# Nanobody variants modelled against an Acidiferrobacter protein-tyrosine-phosphatase

The target was a protein-tyrosine-phosphatase from Acidiferrobacter.

Target sequence: MYKRRARLAFASSSPALAERAARIALARGADWVEACSCPAGAVPSACDLLVTLDRAALEACPHLPPGCRHAHWPLSTSPTDADIVSRVDGLVGGMRLLARLDGSEAPGGTCRA

Starting nanobody, numbered sequentially along the chain: EVQLLESGGGEVQPGGSLRLSCAASGFTFSDSIMSWYRQAPGKQREWVSYISKDGYIEYAESVKGRFTISRDNAKNTLYLQMSSLRAEDTAVYYCAKSPNPDTIFINDDDGNVWGQGTLVTVKP

Predicted complex (target, then binder):
Amino acid sequence: MYKRRARLAFASSSPALAERAARIALARGADWVEACSCPAGAVPSACDLLVTLDRAALEACPHLPPGCRHAHWPLSTSPTDADIVSRVDGLVGGMRLLARLDGSEAPGGTCRA
Amino acid sequence: EVQLLESGGGEVQPGGSLRLSCAASGFTFSDSIMSWYRQAPGKQREWVSYISKDGYIEYAESVKGRFTISRDNAKNTLYLQMSSLRAEDTAVYYCAKSPNPDTIFINDDDGNVWGQGTLVTVKP
Repeated sequence: MYKRRARLAFASSSPALAERAARIALARGADWVEACSCPAGAVPSACDLLVTLDRAALEACPHLPPGCRHAHWPLSTSPTDADIVSRVDGLVGGMRLLARLDGSEAPGGTCRA
Repeated sequence: EVQLLESGGGEVQPGGSLRLSCAASGFTFSDSIMSWYRQAPGKQREWVSYISKDGYIEYAESVKGRFTISRDNAKNTLYLQMSSLRAEDTAVYYCAKSPNPDTIFINDDDGNVWGQGTLVTVKP
């Protein structure tokens, strides 16, 4: 039984923060997740979990695709890599335990928003 | 065992105020993200507000400026002060403990622990 990687999107009013969170997620869990960054208010059409990183992204959160969950990280204005690593490890660990194959689908496109 | 017990609900006229309380036990309250949710008849449960262990607070747009979340870690109690109440605020209000100290799942199915709820009715 093979499981596809979970598709995570990281949304922030700070593109650098969203990109940094996505890079850390890929570095820590590439076997289990795909990750991309999005501006506040955007979500990829193929998304399993949208993670909002600041108030602007939380408030602007769009209508989510079917099956997409919404998580939020209360972060300081200048979070460290360790803050992000800790949160990523928690998400990836939970997804490894709960991951399942969703029909015949293959990994979707990467978020470029 | 984690337990949450809401109180303070009741009937109120439009423009009125109520203060909800949530007594918590069975976990280290001060290390937890706590939230309020509400569910109107026939509607999905919706997030209202959270307060993190470090004091970060956010509100749903529909209640911002009218509701105030707070916590008293010495009493293991979460509060929601509601003012300027409107008919659309009529709902069962739920206290929730996030399953993770660092992450809030805005959807109500992500392993939150829930209280029994307290009914708030704002008469039309």

All structures and binding outcomes were predictions drawn from modelled interfaces, not measurements.

## Phenylalanine 105 to serine and aspartate 110 to leucine

Predicted binding deteriorated sharply after these two CDR3 mutations. In the parent sequence, Phe105 lay against target Ala71, and Asp110 formed a salt bridge with target Arg69. The candidate lacked both the ring and the charge and could not be placed reliably on the target; either loss may have been responsible.

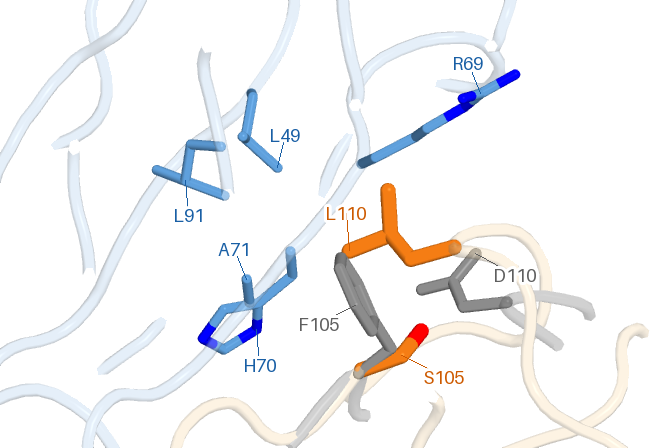
Phenylalanine 105 to serine and aspartate 110 to leucine, with old side chains gray, new ones orange, and target residues including Arg69 and Ala71 blue. Dashes in these pictures mark polar contacts in a single prediction; the description keeps to bonds found in a majority of the models.

## Aspartate 102 to glutamine and phenylalanine 105 to tryptophan

Upon these mutations, the complex was predicted to form less readily. Glutamine removed the charge that paired binder Asp102 with target Arg87, while tryptophan enlarged the ring beside target Ala71. No dependable arrangement emerged, so lost attraction and crowding both remained possible explanations.

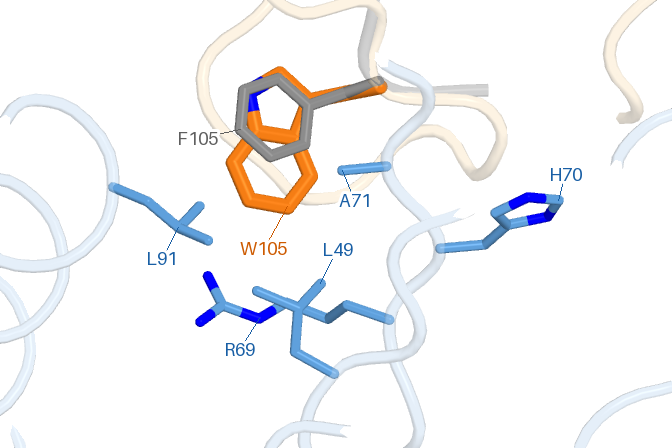
Phenylalanine 105 to tryptophan, with target Leu49, Ala71 and Leu91.

## Tyrosine 56 to arginine and glutamate 58 to arginine

With two arginines introduced into CDR2, the direction of computed binding was steeply downward. Binder Tyr56 had rested on target Pro74, and binder Glu58 had formed a salt bridge with target Arg55. The candidate's placement was uncertain, but added positive charge near Arg55 plausibly caused repulsion.

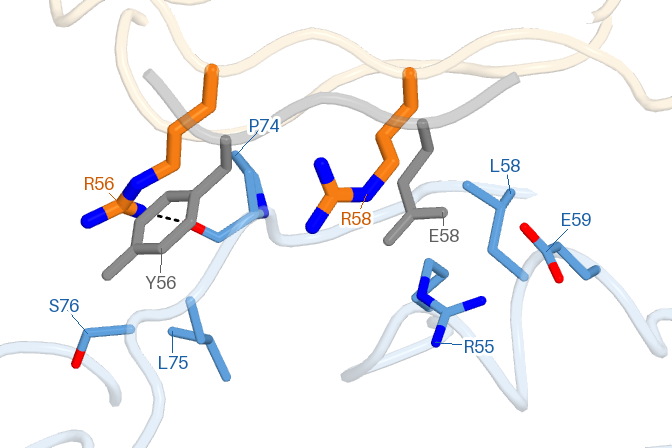
Tyrosine 56 and glutamate 58 to arginine, with target Arg55, Glu59 and Pro74.

## Tyrosine 50 to lysine and phenylalanine 105 to glutamine

When both aromatic residues were replaced, modelled binding went far down. Binder Tyr50 had hydrogen-bonded to target His72 and lain against both it and Pro74, while binder Phe105 had covered target Ala71. Flexible polar side chains probably suited these surfaces poorly, although no trustworthy complex was available to inspect.

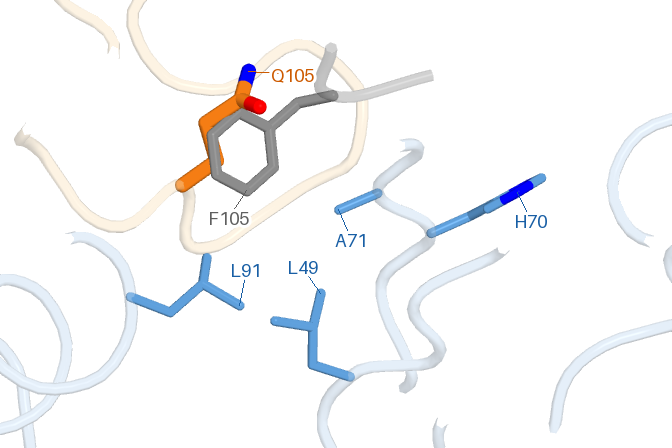
Phenylalanine 105 to glutamine, superimposed on the parent's pose, with target Leu49, His70, Ala71 and Leu91.

## Isoleucine 104 to threonine

Binding after mutation of isoleucine 104 to threonine was, by prediction, greatly reduced. In CDR3, Ile104 had shared a backbone hydrogen bond with target His72 and touched target Pro74. The candidate found no convincing position. Because threonine retained the same backbone groups, the loss of nonpolar side-chain surface was a likely cause.

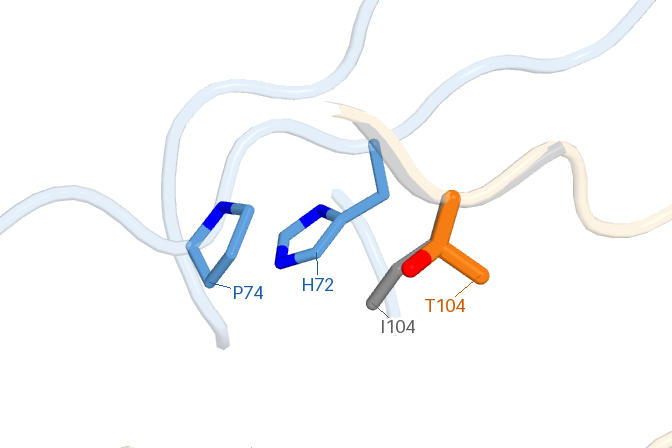
Isoleucine 104 to threonine, with target His72 and Pro74.

## Isoleucine 104 to tyrosine

Predicted binding deteriorated severely after mutation of isoleucine 104 to tyrosine. The contacts with target His72 and Pro74 could no longer be modelled with confidence. Taken with threonine, this suggested a site that accepted neither a small polar group nor a large aromatic one.

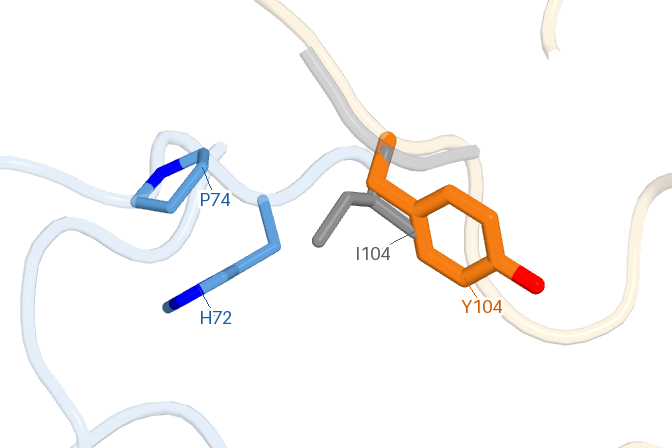
Isoleucine 104 to tyrosine, with target His72 and Pro74.

## Aspartate 102 to serine and asparagine 107 to tyrosine

Upon these CDR3 mutations, the complex was expected to form far less readily. Serine could not reproduce the salt bridge to target Arg87. Tyrosine replaced a compact amide that had contacted target Arg69 and hydrogen-bonded to the backbone of target His70. The new geometry was unresolved, and the two effects could not be separated.

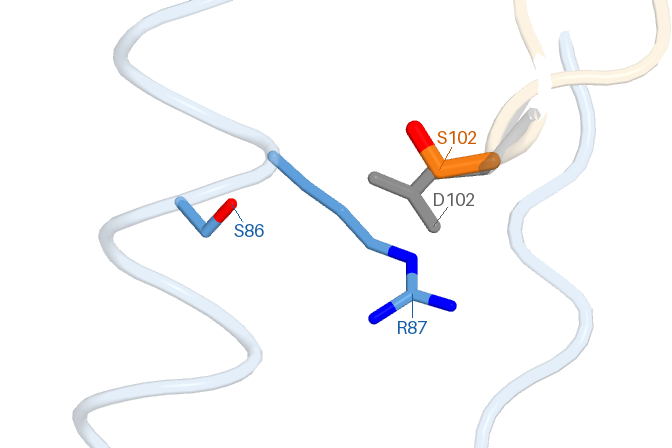
Aspartate 102 to serine, with target Ser86 and Arg87.

## Aspartate 102 to tryptophan and phenylalanine 105 to isoleucine

For this pair, computed binding moved strongly downward. A bulky neutral ring replaced the binder's acid beside target Arg87, and a branched side chain replaced the flat ring over target Ala71. Either could have spoiled the fit, but the modelled complex was too uncertain to show how.

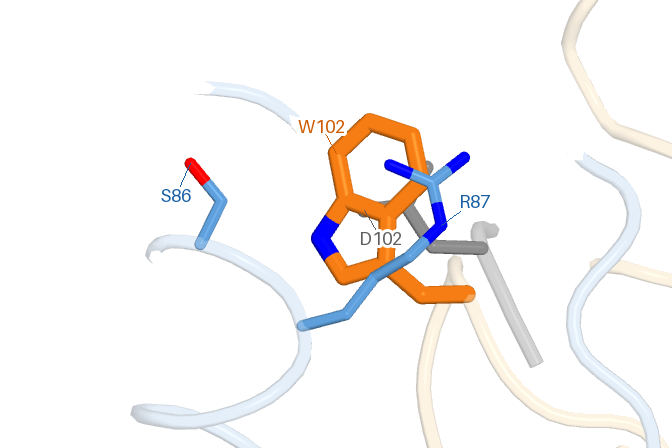
Aspartate 102 to tryptophan, with target Ser86 and Arg87.

## Tyrosine 56 to isoleucine

When tyrosine 56 was mutated to isoleucine, predicted binding went up, and the candidate became the parent sequence. This CDR2 position touched target Pro74 both before and after, so the contacts alone did not explain the gain. A compact aliphatic group may have fitted the proline ring more closely.

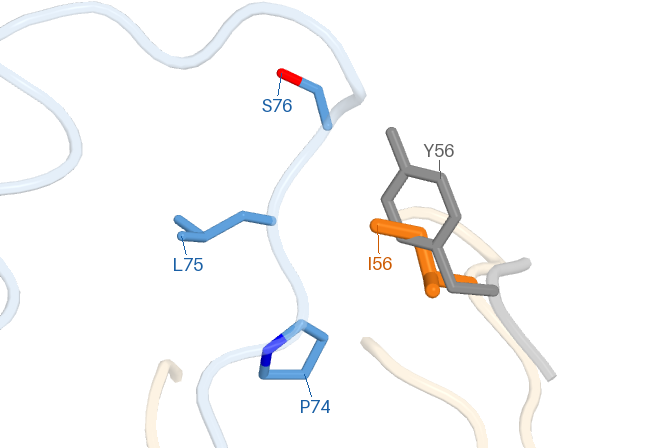
Tyrosine 56 to isoleucine, with target Pro74, Leu75 and Ser76.

## Isoleucine 33 to valine and proline 99 to methionine

Binding after these mutations was predicted to improve, and both were carried forward. In CDR1, Val33 gave up the steady contact that isoleucine had made with target Pro74. Position 99 in CDR3 had no persistent target contact as either residue. Binder Phe105 newly reached target Leu91, perhaps through an adjustment of the loop, but neither mutation could be credited alone.

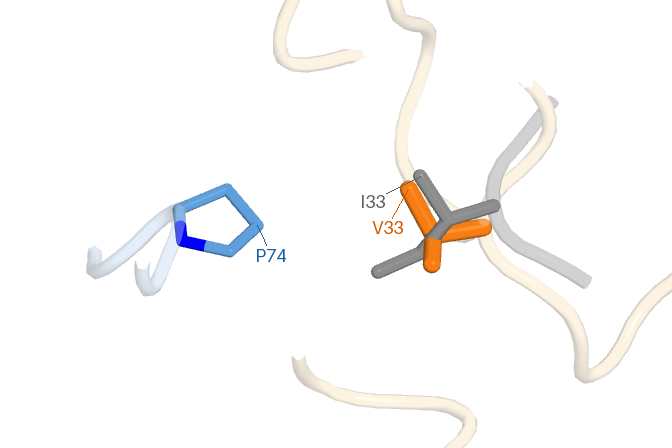
Isoleucine 33 to valine, with target Pro74.

## Serine 52 to glycine and glutamate 58 to leucine

Modelled binding deteriorated after these CDR2 mutations. Binder Gly52 lost serine's contact with target Pro74, and binder Leu58 still touched target Arg55 and Leu58 but made no salt bridge. Binder Tyr50 and Ile56 also lost contact with Pro74, and Tyr50 lost its hydrogen bond to target His72. Gains elsewhere, including binder Trp47 against target Leu58, apparently did not compensate.

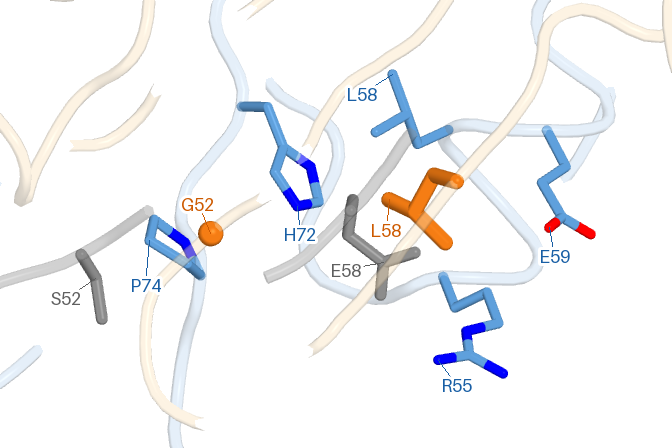
Serine 52 to glycine and glutamate 58 to leucine, with target Arg55, Leu58, His72 and Pro74.

## Isoleucine 104 to leucine and glycine 111 to tyrosine

Upon these CDR3 mutations, the complex was predicted to form much more readily, and both entered the parent sequence. Binder Leu104 preserved the backbone hydrogen bond to target His72 and the contacts with His72 and Pro74. Where glycine had made no lasting contact, binder Tyr111 lay against target Arg69 and Leu98. Its ring offered a broad face to both side chains, a plausible source of the gain, although neither mutation was tested alone.

Elsewhere, binder Trp47 met target Leu58, binder Ile56 reached target Leu75, and binder Glu61 formed a salt bridge with target Arg55. Binder Glu58 lost its contact with target Leu58 but escaped the like charge of target Glu59, which in turn lost its salt bridge to binder Lys64.

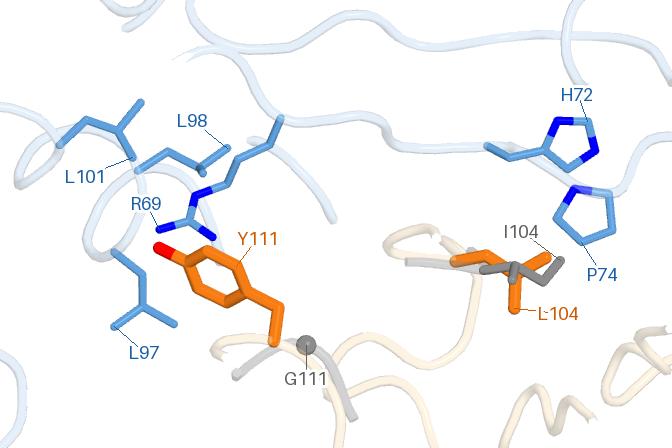
Isoleucine 104 to leucine and glycine 111 to tyrosine, with target Arg69, His72, Pro74 and Leu98.

## Valine 33 to proline and tyrosine 59 to alanine

The direction of predicted binding for this candidate was sharply downward. Binder Val33 had only grazed target Pro74, as binder Tyr59 had target Arg55 and Glu59, and neither replacement made a stable contact. Despite some new polar contacts elsewhere, binder Tyr50 lost its hold on target His72, and binder Ser52 left Pro74. The mutations may have disturbed the structure supporting CDR2.

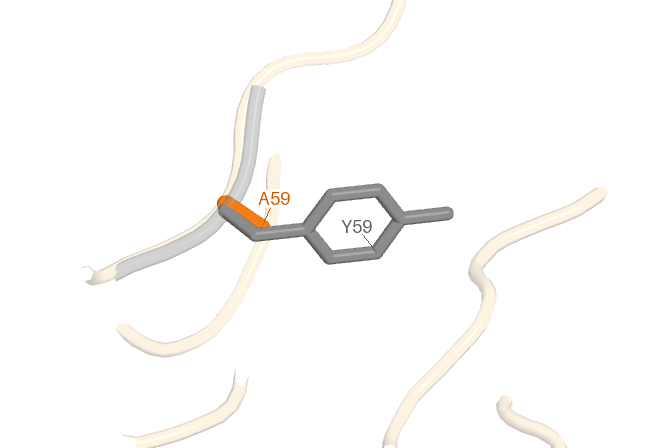
Tyrosine 59 to alanine, with the parent superimposed on the new pose and no target residue near enough to draw.

## Aspartate 102 to leucine and tyrosine 111 to glycine

When these two mutations were made, computed binding fell steeply. Binder Asp102 had lain against target Arg87, where leucine offered no complementary charge, and glycine removed the ring that met target Arg69 and Leu98. The candidate could not be positioned reliably. The result was consistent with a role for Tyr111 but did not isolate it.

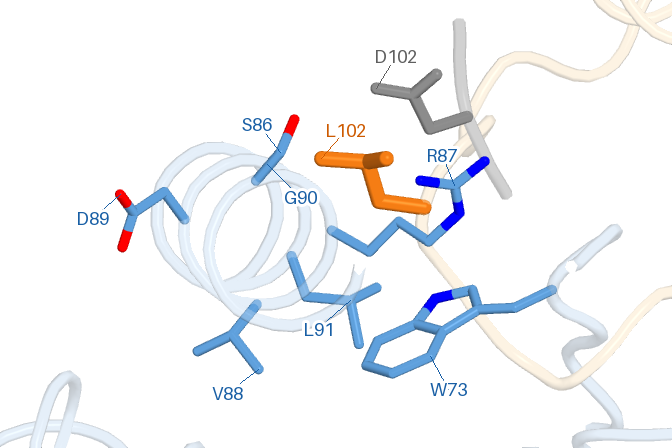
Aspartate 102 to leucine, superimposed on the parent's pose, with target Trp73, Arg87 and Leu91.

## Tyrosine 59 to aspartate

Binding after mutation of tyrosine 59 to aspartate was, as modelled, essentially unchanged, and the parent sequence was retained. In CDR2, tyrosine had brushed target Arg55 and Glu59, whereas aspartate brushed only Arg55. The ring thus seemed dispensable, pointing to proline 33 as the likelier problem in the earlier pair.

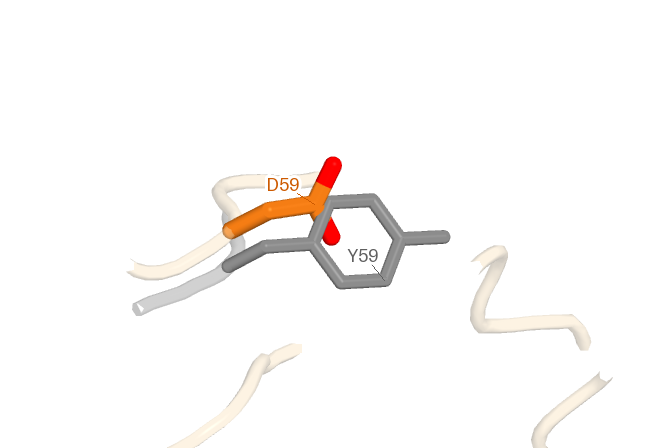
Tyrosine 59 to aspartate, with no target residue near enough to draw.

## Tyrosine 50 to leucine

Predicted binding deteriorated greatly after mutation of tyrosine 50 to leucine. Binder Tyr50 had supplied a hydrogen bond to target His72 and a ring against His72 and Pro74. Leucine offered neither and yielded no credible complex, suggesting that hydrophobicity alone was insufficient here.

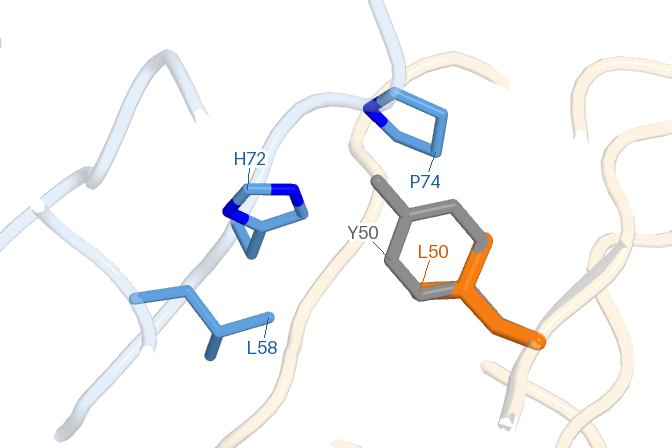
Tyrosine 50 to leucine, superimposed on the parent's pose, with target Leu58, His72 and Pro74.

## Final sequence and target preferences

The best candidate carried isoleucine 33 to valine, tyrosine 56 to isoleucine, proline 99 to methionine, isoleucine 104 to leucine and glycine 111 to tyrosine. Its interface was modelled with confidence, and its predicted binding was far better than that of the start.

Final sequence: EVQLLESGGGEVQPGGSLRLSCAASGFTFSDSVMSWYRQAPGKQREWVSYISKDGIIEYAESVKGRFTISRDNAKNTLYLQMSSLRAEDTAVYYCAKSMNPDTLFINDDDYNVWGQGTLVTVKP

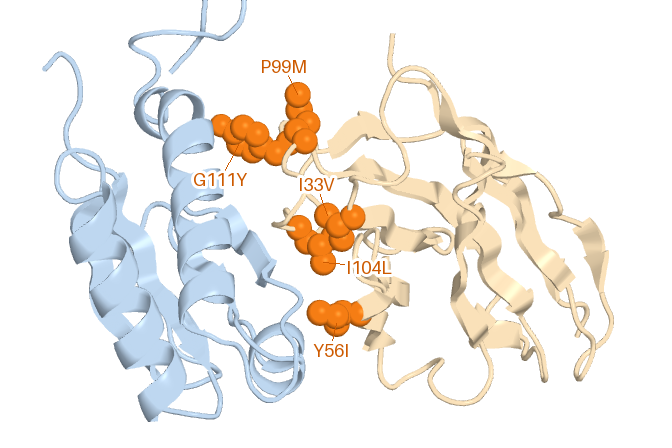
The final complex, with the target pale blue, the binder pale orange and side chains that differ from the start as orange spheres.

The predictions favored a CDR3 running along the target strand from Arg69 to Trp73. Binder Leu104 and Ile106 made backbone hydrogen bonds to target His72 and His70, respectively, and binder Thr103 hydrogen-bonded to target Trp73. Position 104 appeared to need a medium-sized aliphatic side chain. The preferred loop also placed Phe105 on target Ala71, Asp102 beside target Arg87, Asp108 and Asp110 against target Arg69, and Tyr111 across target Arg69 and Leu98, although none of these was tested singly.

Around target Pro74, the predictions favored binder Tyr50, with its hydrogen bond to target His72, alongside Ser52 and a compact hydrophobic residue at 56. Glutamates at binder positions 58 and 61 complemented target Arg55. The predictions disfavored leucine at 50 and threonine or tyrosine at 104. On the weaker evidence of paired mutations, they also disfavored proline at 33, arginines at 56 and 58, and replacement of Asp102 or Phe105.